User: A lone proline, set in a loop between two helices, marks the chosen site on this target, Ribonuclease 3 from Bacteroidota. What surrounds it, and what is the starting binder?
Target sequence: MQKTTGFTPNNIEIYELAFVHKSASVYHGKGFSVNNERLEFLGDSILDSIVADYLFEIYPNENEGFLTNLRSRIVNRQSLNELAVKIGIDNYIKAQGDKSGLSPSMMGNALEAFIGASFIDKGYKVTKKFVITKLITNYTNLKTLCKTDTNYKGQIIDWVQKNKKEIEFISVEEEAYTKSGKIFIAKLLINGKEISSGKAECKKDAEQHASEIALNIINQKKL
Starting binder sequence: SEARRRRELRREFLLRQMAAFMKNSEEFEKAYRESGDEEGRKKFKEGVEEVFDELRKKYKKLR

Folding the sequences together gives this model.
Amino acid sequence: MQKTTGFTPNNIEIYELAFVHKSASVYHGKGFSVNNERLEFLGDSILDSIVADYLFEIYPNENEGFLTNLRSRIVNRQSLNELAVKIGIDNYIKAQGDKSGLSPSMMGNALEAFIGASFIDKGYKVTKKFVITKLITNYTNLKTLCKTDTNYKGQIIDWVQKNKKEIEFISVEEEAYTKSGKIFIAKLLINGKEISSGKAECKKDAEQHASEIALNIINQKKL
Amino acid sequence: SEARRRRELRREFLLRQMAAFMKNSEEFEKAYRESGDEEGRKKFKEGVEEVFDELRKKYKKLR
């Protein structure tokens, strides 16, 4: 467990409760104050808090809508199911012999219940370190999750503001249509001069491409 | 100033985080009270206090 989580449990019994499937939960009213479902609910709250706090720190110039949307992409059911398998939660469930009780779509619930158990057993700081280091840093591709609202456009906007310049994006649809739909060309201008252009199947992606090219030009000091 | 506006947005975000967590934690505290699990209740309250201590420290840094 320590290699998977980076911590040593104080009380293994609550983690065993986290992995008990709902249909096998005979612990109701038998000395346990919480069951697997209650641990899932707690874990969801803790995970949301930790992820929101982390994203707020690493994206200080983004608005609340961006942060909330990105958090939702990290903690949605599909992402949690994939994370649970990647850290090995399915091995613990199989060791308890409940093959018929959990589908792949339920692995994320087990991960949330595990996080809830970790919070009760080890507290917030240990749980936060586990979530950030083991789930987010090792197994979540934040760059891929951000691709429609990526750092490139934000970075170039920050650069022009710091250097007291003006930036403009001019987007046009390509006049010649292809089979797969419309193509957008985004031109990026700094102080009225076109610095780069990007091409994509939507306006937003074309702007990101233009921004990436402009950053490369700036980094090579061709501006 | 733009730096003051960003600090205000961060403070508001932290307040919403604390409010949401407080709401969820009340349901758990109630469940512990009703079950009579005093050891679990104590550990849960300690964890909740740790969360709020962390969030309050961040809130004060943004004043």
């Amino acid at each position: 467990m320590q290699k998977t989580t980076g911590f040593t449990p104080n009380n293994i019994e609550i983690y065993e409760l986290a992995f008990v499937h709902k249909s096998a939960s005979v612990y109701h009213g038998k000395g346990f104050s919480v069951n697997n479902e209650r641990l899932e609910f707690l874990g969801d709250s803790i995970l949301d808090s930790i992820v929101a706090d982390y994203l707020f720190e690493i994206y200080p110039n983004e608005n609340e809508g961006f942060l909330t949307n990105l958090r939702s992409r990290i903690v949605n059911r599909q992402s949690l199911n994939e994370l649970a398998v990647k850290i090995g939660i399915d091995n613990y469930i199989k060791a308890q012999g409940d093959k018929s009780g959990l589908s792949p779509s339920m692995m994320g619930n087990a991960l949330e219940a595990f996080i809830g158990a970790s919070f009760i057993d080890k507290g917030y700081k240990v749980t936060k370190k586990f979530v950030i280091t083991k789930l987010i840093t090792n197994y979540t591709n934040l760059k891929t999750l951000c691709k429609t609202d990526t750092n490139y456009k934000g970075q170039i906007i920050d650069w022009v503001q710091k250097n007291k310049k003006e930036i403009e994006f001019i987007s046009v649809e390509e006049e010649a249509y292809t089979k797969s739909g419309k193509i957008f060309i985004a031109k990026l201008l700094i102080n009225g001069k076109e610095i780069s252009s990007g091409k994509a199947e939507c306006k937003k992606d074309a702007e990101q491409h233009a921004s990436e090219i402009a950053l490369n030009i700036i980094n090579q000091k061709k501006l | 100033s733009e730096a003051r506006r960003r600090r205000e947005l961060r403070r508001e975000f932290l307040l919403r985080q604390m409010a949401a967590f407080m709401k969820n934690s009340e349901e758990f505290e109630k469940a512990y009270r009703e079950s009579g699990d005093e050891e679990g209740r104590k550990k849960f309250k300690e964890g909740v206090e740790e969360v709020f201590d962390e969030l309050r420290k961040k809130y004060k840094k943004l004043r």

Expert: That proline is P60 of the target, in the loop Y59 to N63. On one side, a helix carries A52, D53 and F56; on the other, the next helix carries E64, L67 and R71. Further greasy surface comes from the target's F41, L42, I46 and F119. So the site mixes oily patches, acidic side chains and exposed loop backbone. The binder is a 63-residue minibinder with two helices that matter here, helix 1 and helix 2. The model finds no dependable placement for it on the target. Structures and binding effects alike are computed, not measured: each verdict rests on a modelled interface, and no experiment stands behind it.

User: The first round shortens an acid in helix 2 of the binder, E54D. When comparing with the parent sequence, has the E54D version improved predicted binding to the target?

Expert: No, predicted binding is on a par, so the parent sequence stays as it is. Glutamate and aspartate carry the same negative charge, which may be why little changes. Neither version has a dependable pose, so no contact can be credited or blamed.

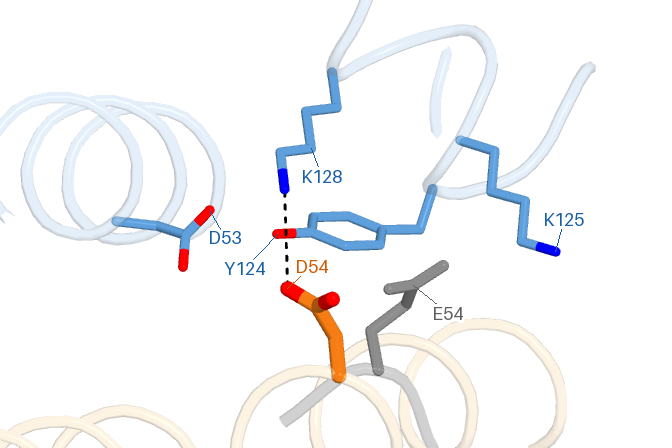
Binder mutation E54D, with the old side chain in gray, the new one in orange and the target's D53, Y124, K125 and K128 in blue. In every panel, a dashed line is a polar contact in that particular model; the text follows the consensus of the predictions, so the two can differ.

User: Next is F13H, in helix 1 of the binder, which swaps a large greasy ring for a smaller, more polar one. Characterize its effect on binding to the target.

Expert: Unfavorable: binding is predicted to suffer, and the parent sequence is kept. Before and after, the model gives no reliable placement, so the contacts don't explain the loss. The drop in greasiness is a possible cause, no more.

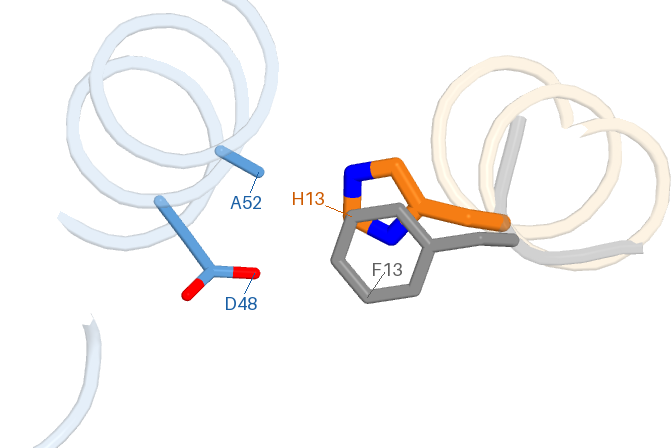
Binder mutation F13H, with the old binder laid onto the new pose and the target's D48 and A52 drawn.

User: The following round makes two mutations at once: N24Y in helix 1 and E54M in helix 2. Is this binder improved by the pair?

Expert: It appears not; predicted binding worsens, and neither mutation is carried forward. E54M removes a negative charge while N24Y adds a bulky ring, but the two arrive together, so the blame can't be divided. With no trustworthy pose on either side of the change, the contacts are silent.

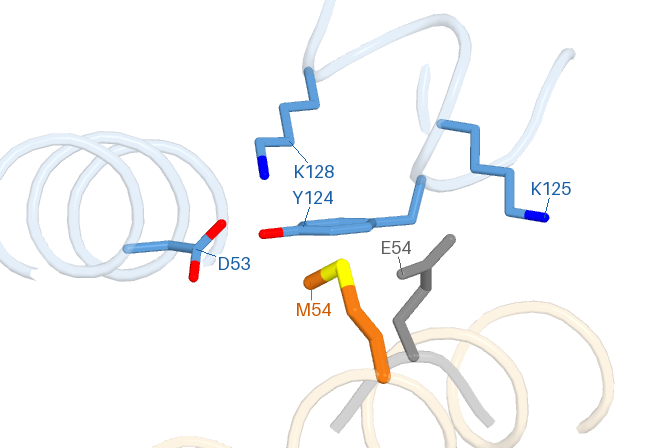
Binder mutation E54M, with the target's D53, Y124, K125 and K128 drawn.

User: Now two mutations in helix 1, L9E and A31L. Statement: together they would impair recognition of the target. True?

Expert: Not true; recognition is predicted to improve, and the pair joins the parent sequence. Contacts can now be read. The binder's E9 just grazes the target's N63 and E64, while its L31 rests against R38. Leucine offers more greasy surface than alanine, which may help around the long side chain of R38. Still, the mutations come as a pair, and nothing here shows which one matters more.

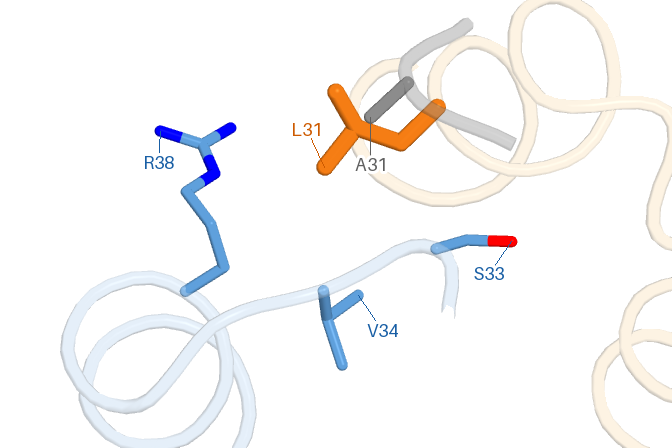
Binder mutation A31L, with the target's S33, V34 and R38 drawn.

User: Near the start of helix 1, R6 now lies against the target's N61 and forms an H-bond to that residue's backbone. What's the verdict on R6L?

Expert: Favorable: binding is predicted to improve by a large margin, and R6L enters the parent sequence. The H-bond to N61 goes, but L6 lies against the target's N61, E62 and N63, a wider stretch of the loop. Nearby, the binder's E9 gains an H-bond to N63 and closer contact with it. A plausible reading is that greasy contact along the loop, with E9 better engaged, outweighs the lost H-bond.

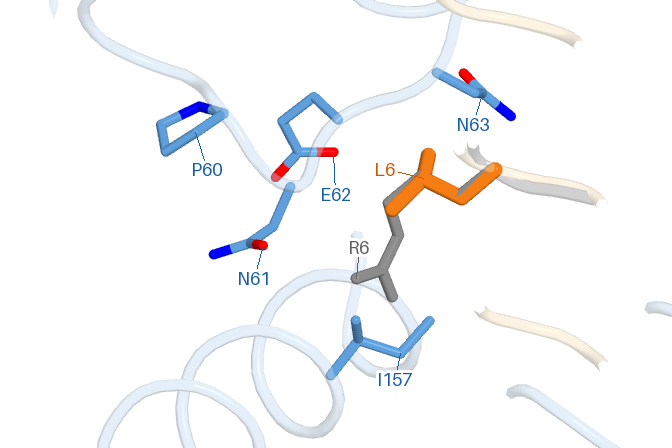
Binder mutation R6L, with the old binder laid onto the new pose and the target's P60, N61, E62, N63 and I157 drawn.

User: Further along helix 1, Q17 touches the target's A52 and H-bonds to R71. Judge the Q17V variant: does binding to the target drop?

Expert: No, it is predicted to climb, and Q17V becomes part of the parent sequence. V17 keeps the contact with A52 but gives up the H-bond to R71. Valine is greasy, like the alanine it meets, and that match may be worth more than the polar bond. Other contacts shift too: the binder's S35 meets F32, E54 H-bonds to Y124 and L55 reaches D53, while E50 loses its H-bond to the backbone of Y124.

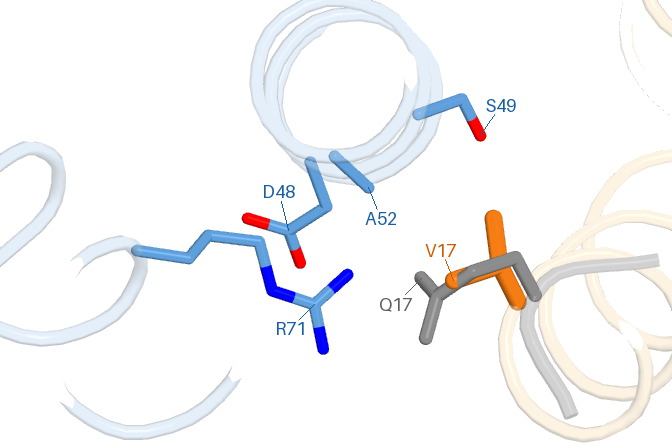
Binder mutation Q17V, with the target's D48, S49, A52 and R71 drawn.

User: The next round pairs F21Y in helix 1 with F44M in helix 2. In the parent sequence, F21 sits against the target's S45 and I46, and F44 against L42 and F119. When comparing with that parent, has the double variant improved predicted binding?

Expert: No, predicted binding declines sharply, and the parent sequence stands. Y21 keeps I46 but trades S45 for S49. M44 keeps L42 and loses F119. The binder's F28 also shifts, leaving R38 and I120 for F41 and S45, and S35 lets go of F32. Losing a ring beside F119 may contribute, but the round can't separate the two mutations.

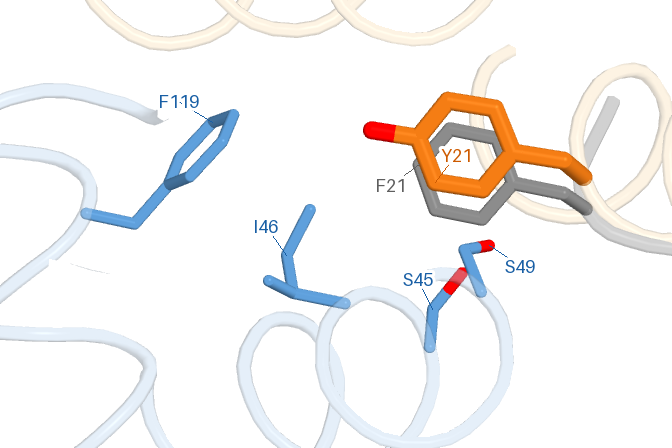
Binder mutation F21Y, with the old binder laid onto the new pose and the target's S45, I46, S49 and F119 drawn.

User: L55, in helix 2, rests against the target's D53. Characterize the effect of L55F on binding to the target.

Expert: Neutral: predicted binding is essentially unaltered, and L55 stays. F55 holds D53 and adds S49. Elsewhere the binder's E50 H-bonds to the backbone of Y124 and V51 meets F119, but F21 loses S45, S35 loses F32 and E54 loses its H-bond to Y124. Gains and losses may simply cancel.

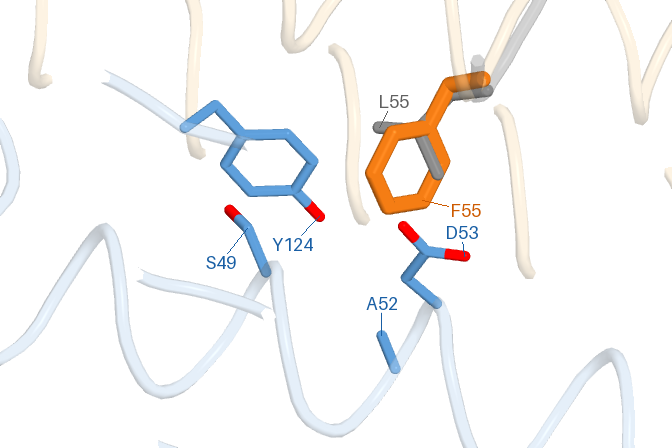
Binder mutation L55F, with the target's S49, A52, D53 and Y124 drawn.

User: R16, in helix 1, forms a salt bridge with the target's E64. Is this binder improved by R16K?

Expert: It appears not; nothing much changes in the prediction, and R16 is retained. K16 has the same positive charge and makes the same salt bridge, which probably explains the tie. Two H-bonds vanish elsewhere, from the binder's K43 to the backbone of I120 and from E54 to Y124, without a visible penalty.

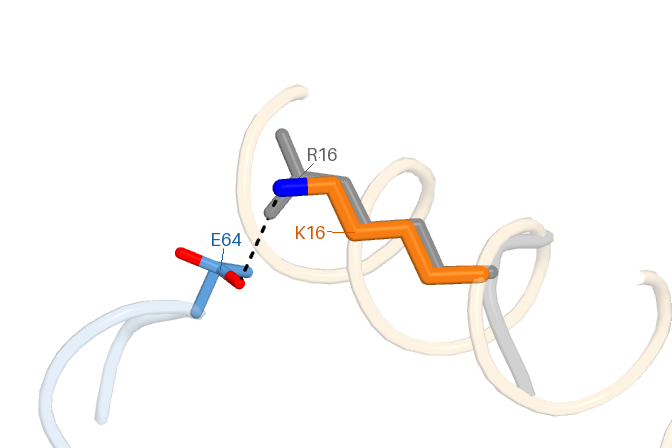
Binder mutation R16K, with the target's E64 drawn.

User: E9 now H-bonds to the target's N63 and lies against it. Statement: E9Q, which removes the negative charge, would impair recognition of the target. True?

Expert: Not true; recognition is predicted to stay about level, so the parent sequence keeps E9. Q9 makes the same H-bond to N63 and the same close contact. The inference is that this spot needs a polar partner for N63 more than it needs a charge. E54's H-bond to Y124 disappears again, also at no clear cost.

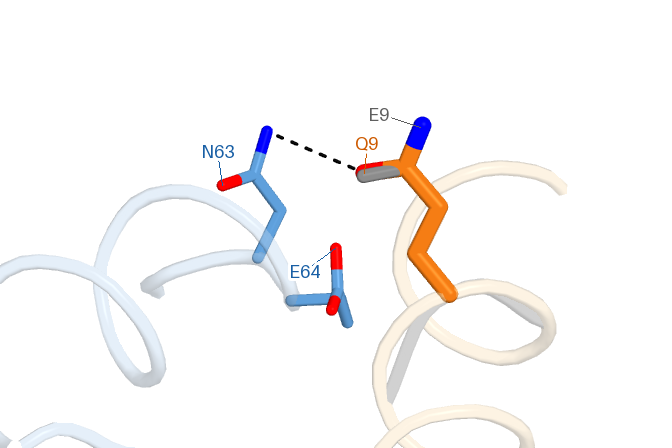
Binder mutation E9Q, with the old binder laid onto the new pose and the target's N63 and E64 drawn.

User: R10, in helix 1, H-bonds to the backbone of the target's F56, Y59, P60 and E62, and lies against F56 and P60. What's the verdict on R10F?

Expert: Unfavorable, with much weaker binding predicted, and R10 remains. The model no longer finds a dependable placement for the variant, so there are no new contacts to compare. Phenylalanine's side chain can't form H-bonds, so it can't replace those arginine makes to the loop, a likely reason for the fall.

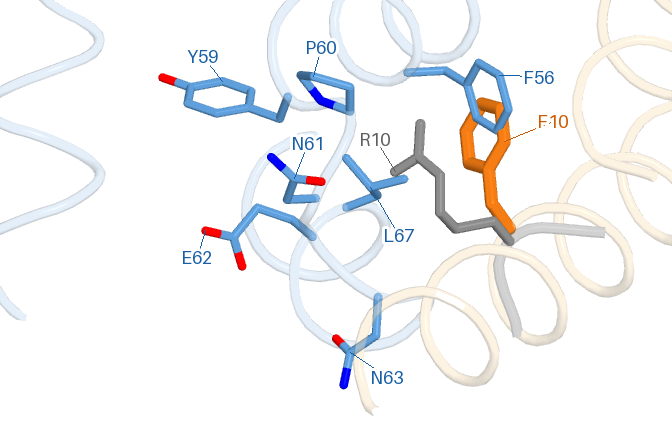
Binder mutation R10F, with the variant laid onto the earlier design's pose and the target's F56, Y59, P60, N61, E62, N63 and L67 drawn.

User: A slimmer, more flexible side chain goes to the same position. Judge the R10M variant: does binding to the target drop?

Expert: Yes, it is predicted to drop a long way, and R10 stays once more. M10 does find greasy neighbors, F56 and L67, and touches N63, but the backbone H-bonds are gone. The binder's E9 also loses N63, and E54 loses Y124. As with phenylalanine, the missing H-bonds are the likeliest cause.

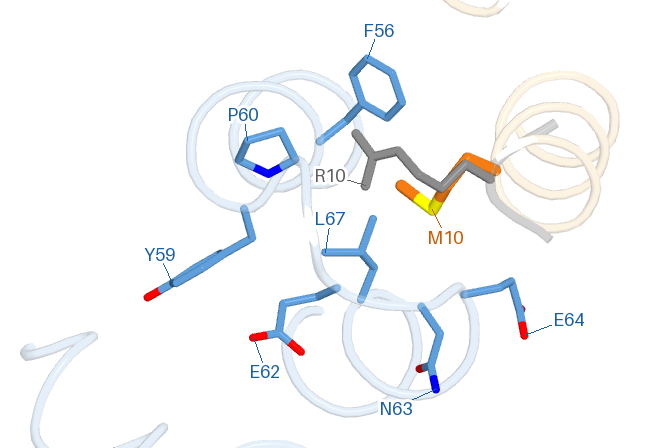
Binder mutation R10M, with the target's F56, Y59, P60, E62, N63, E64 and L67 drawn.

User: Two trims to alanine come together: S35A in helix 1, where S35 meets the target's F32, and V51A in helix 2, where V51 meets Y124. When comparing with the parent sequence, has this version improved predicted binding?

Expert: No, predicted binding declines heavily, and both original residues stay. A35 has no lasting contact with the target, whereas A51 still reaches Y124. Further off, the binder's F21 loses S45, N24 loses its H-bond to S45, and K43 loses its H-bond to the backbone of I120. Smaller side chains may loosen the fit, but the round doesn't say which trim does the harm.

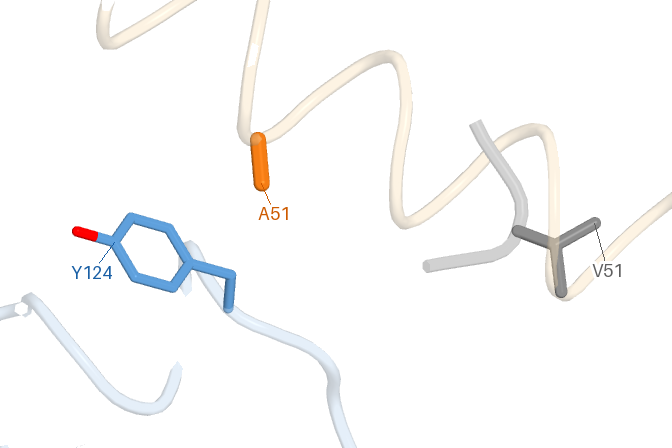
Binder mutation V51A, with the old binder laid onto the new pose and the target's Y124 drawn.

User: Back to F21, against the target's S45 and I46, this time changed alone. Characterize the effect of F21K on binding to the target.

Expert: Unfavorable: binding is predicted to suffer badly, and F21 is kept. The variant has no dependable pose. A charged lysine is a poor substitute for a greasy ring beside I46, which is the probable reason. Here the loss belongs to position 21 alone.

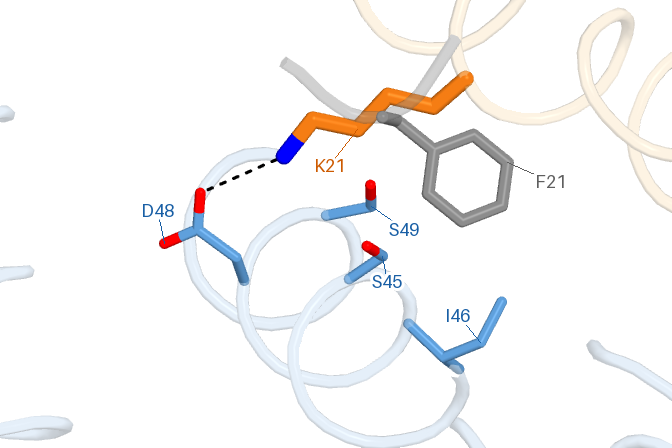
Binder mutation F21K, with the target's S45, I46, D48 and S49 drawn.

User: In helix 2, F44H is paired with V48I. F44 sits against the target's L42 and F119, while V48 only skims F119. Is this binder improved by the pair?

Expert: It appears not; predicted binding worsens, and the parent sequence holds. H44 merely brushes L42 and F119, while I48 settles more firmly against F119. That gain doesn't make up the difference. The more polar histidine may suit this greasy patch less well, though the paired design leaves some doubt.

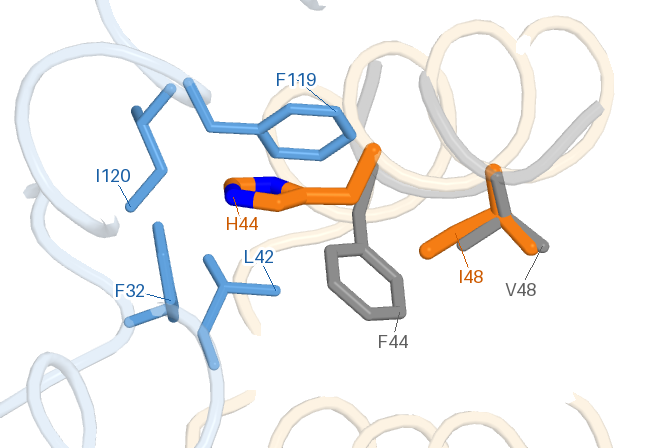
Binder mutations F44H and V48I, with the old binder laid onto the new pose and the target's F32, L42, F119 and I120 drawn.

User: R16 comes up again, now losing its charge. Statement: R16Q would impair recognition of the target. True?

Expert: Not true; recognition is predicted to hold about steady, and R16 stays in the parent sequence. Q16 still lies against the target's E64 but makes no salt bridge. Polar contact with E64 seems to be enough here. E54's H-bond to Y124 is lost too, again without a clear cost.

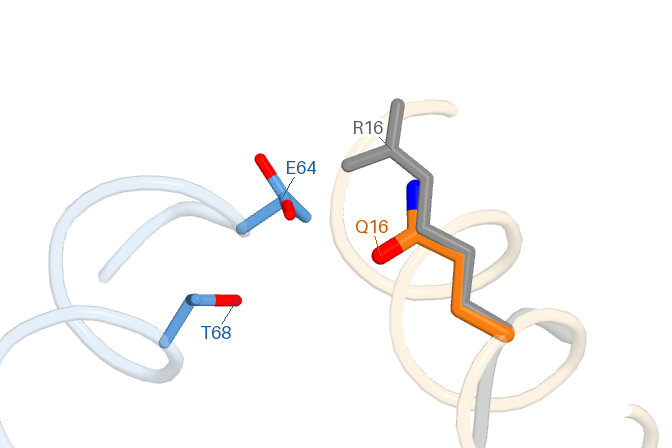
Binder mutation R16Q, with the target's E64 and T68 drawn.

User: Which sequence stands at the end, and how does it differ from the start?

Expert: The best design carries L9E, A31L, R6L and Q17V, and its predicted binding is far better than the starting sequence's. The model now places it on the target with confidence, though whether it really binds is unknown.
Final binder sequence: SEARRLREERREFLLRVMAAFMKNSEEFEKLYRESGDEEGRKKFKEGVEEVFDELRKKYKKLR

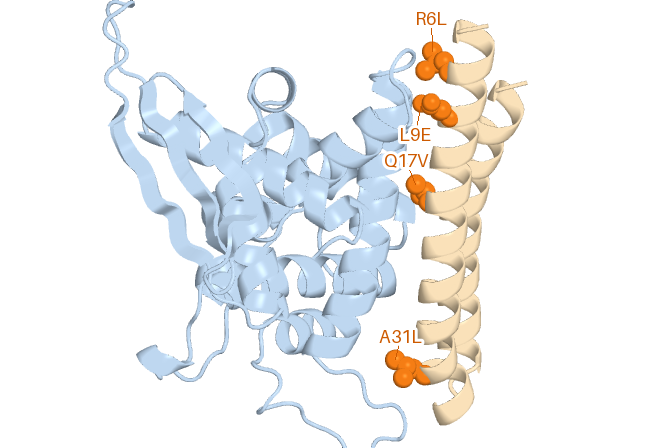
The whole final complex, with the target in pale blue, the binder in pale orange and the side chains that differ from the start as orange spheres.

User: So what does this target want from a binder?

Expert: Above all, the predictions favor an arginine at position 10, H-bonding to the backbone around the target's P60; both greasy replacements fail badly. Beside it, they favor leucine at 6 along the loop N61 to N63, and a polar residue at 9 for N63, where glutamate and glutamine do equally well.

In the middle of helix 1, a small greasy residue suits position 17, against A52. Position 21 wants a greasy ring near S45 and I46, and lysine there is to be avoided. Tyrosine at 21 remains unresolved, because it was tried only alongside F44M. Leucine at 31, near F32 and R38, belongs to a helpful pair, so its own share is uncertain.

In helix 2, phenylalanine at 44 looks well matched to L42 and F119; both replacements coincide with losses, but each came with a second mutation. Trimming 35 and 51 together is also best avoided.

Some places are forgiving. Position 16 accepts arginine, lysine or glutamine opposite E64, and 55 accepts leucine or phenylalanine. The H-bond from E54 to Y124 comes and goes with little predicted effect. In short, the predictions favor greasy side chains on the oily patches and H-bonding ones at the loop, and a salt bridge counts for less than it might seem.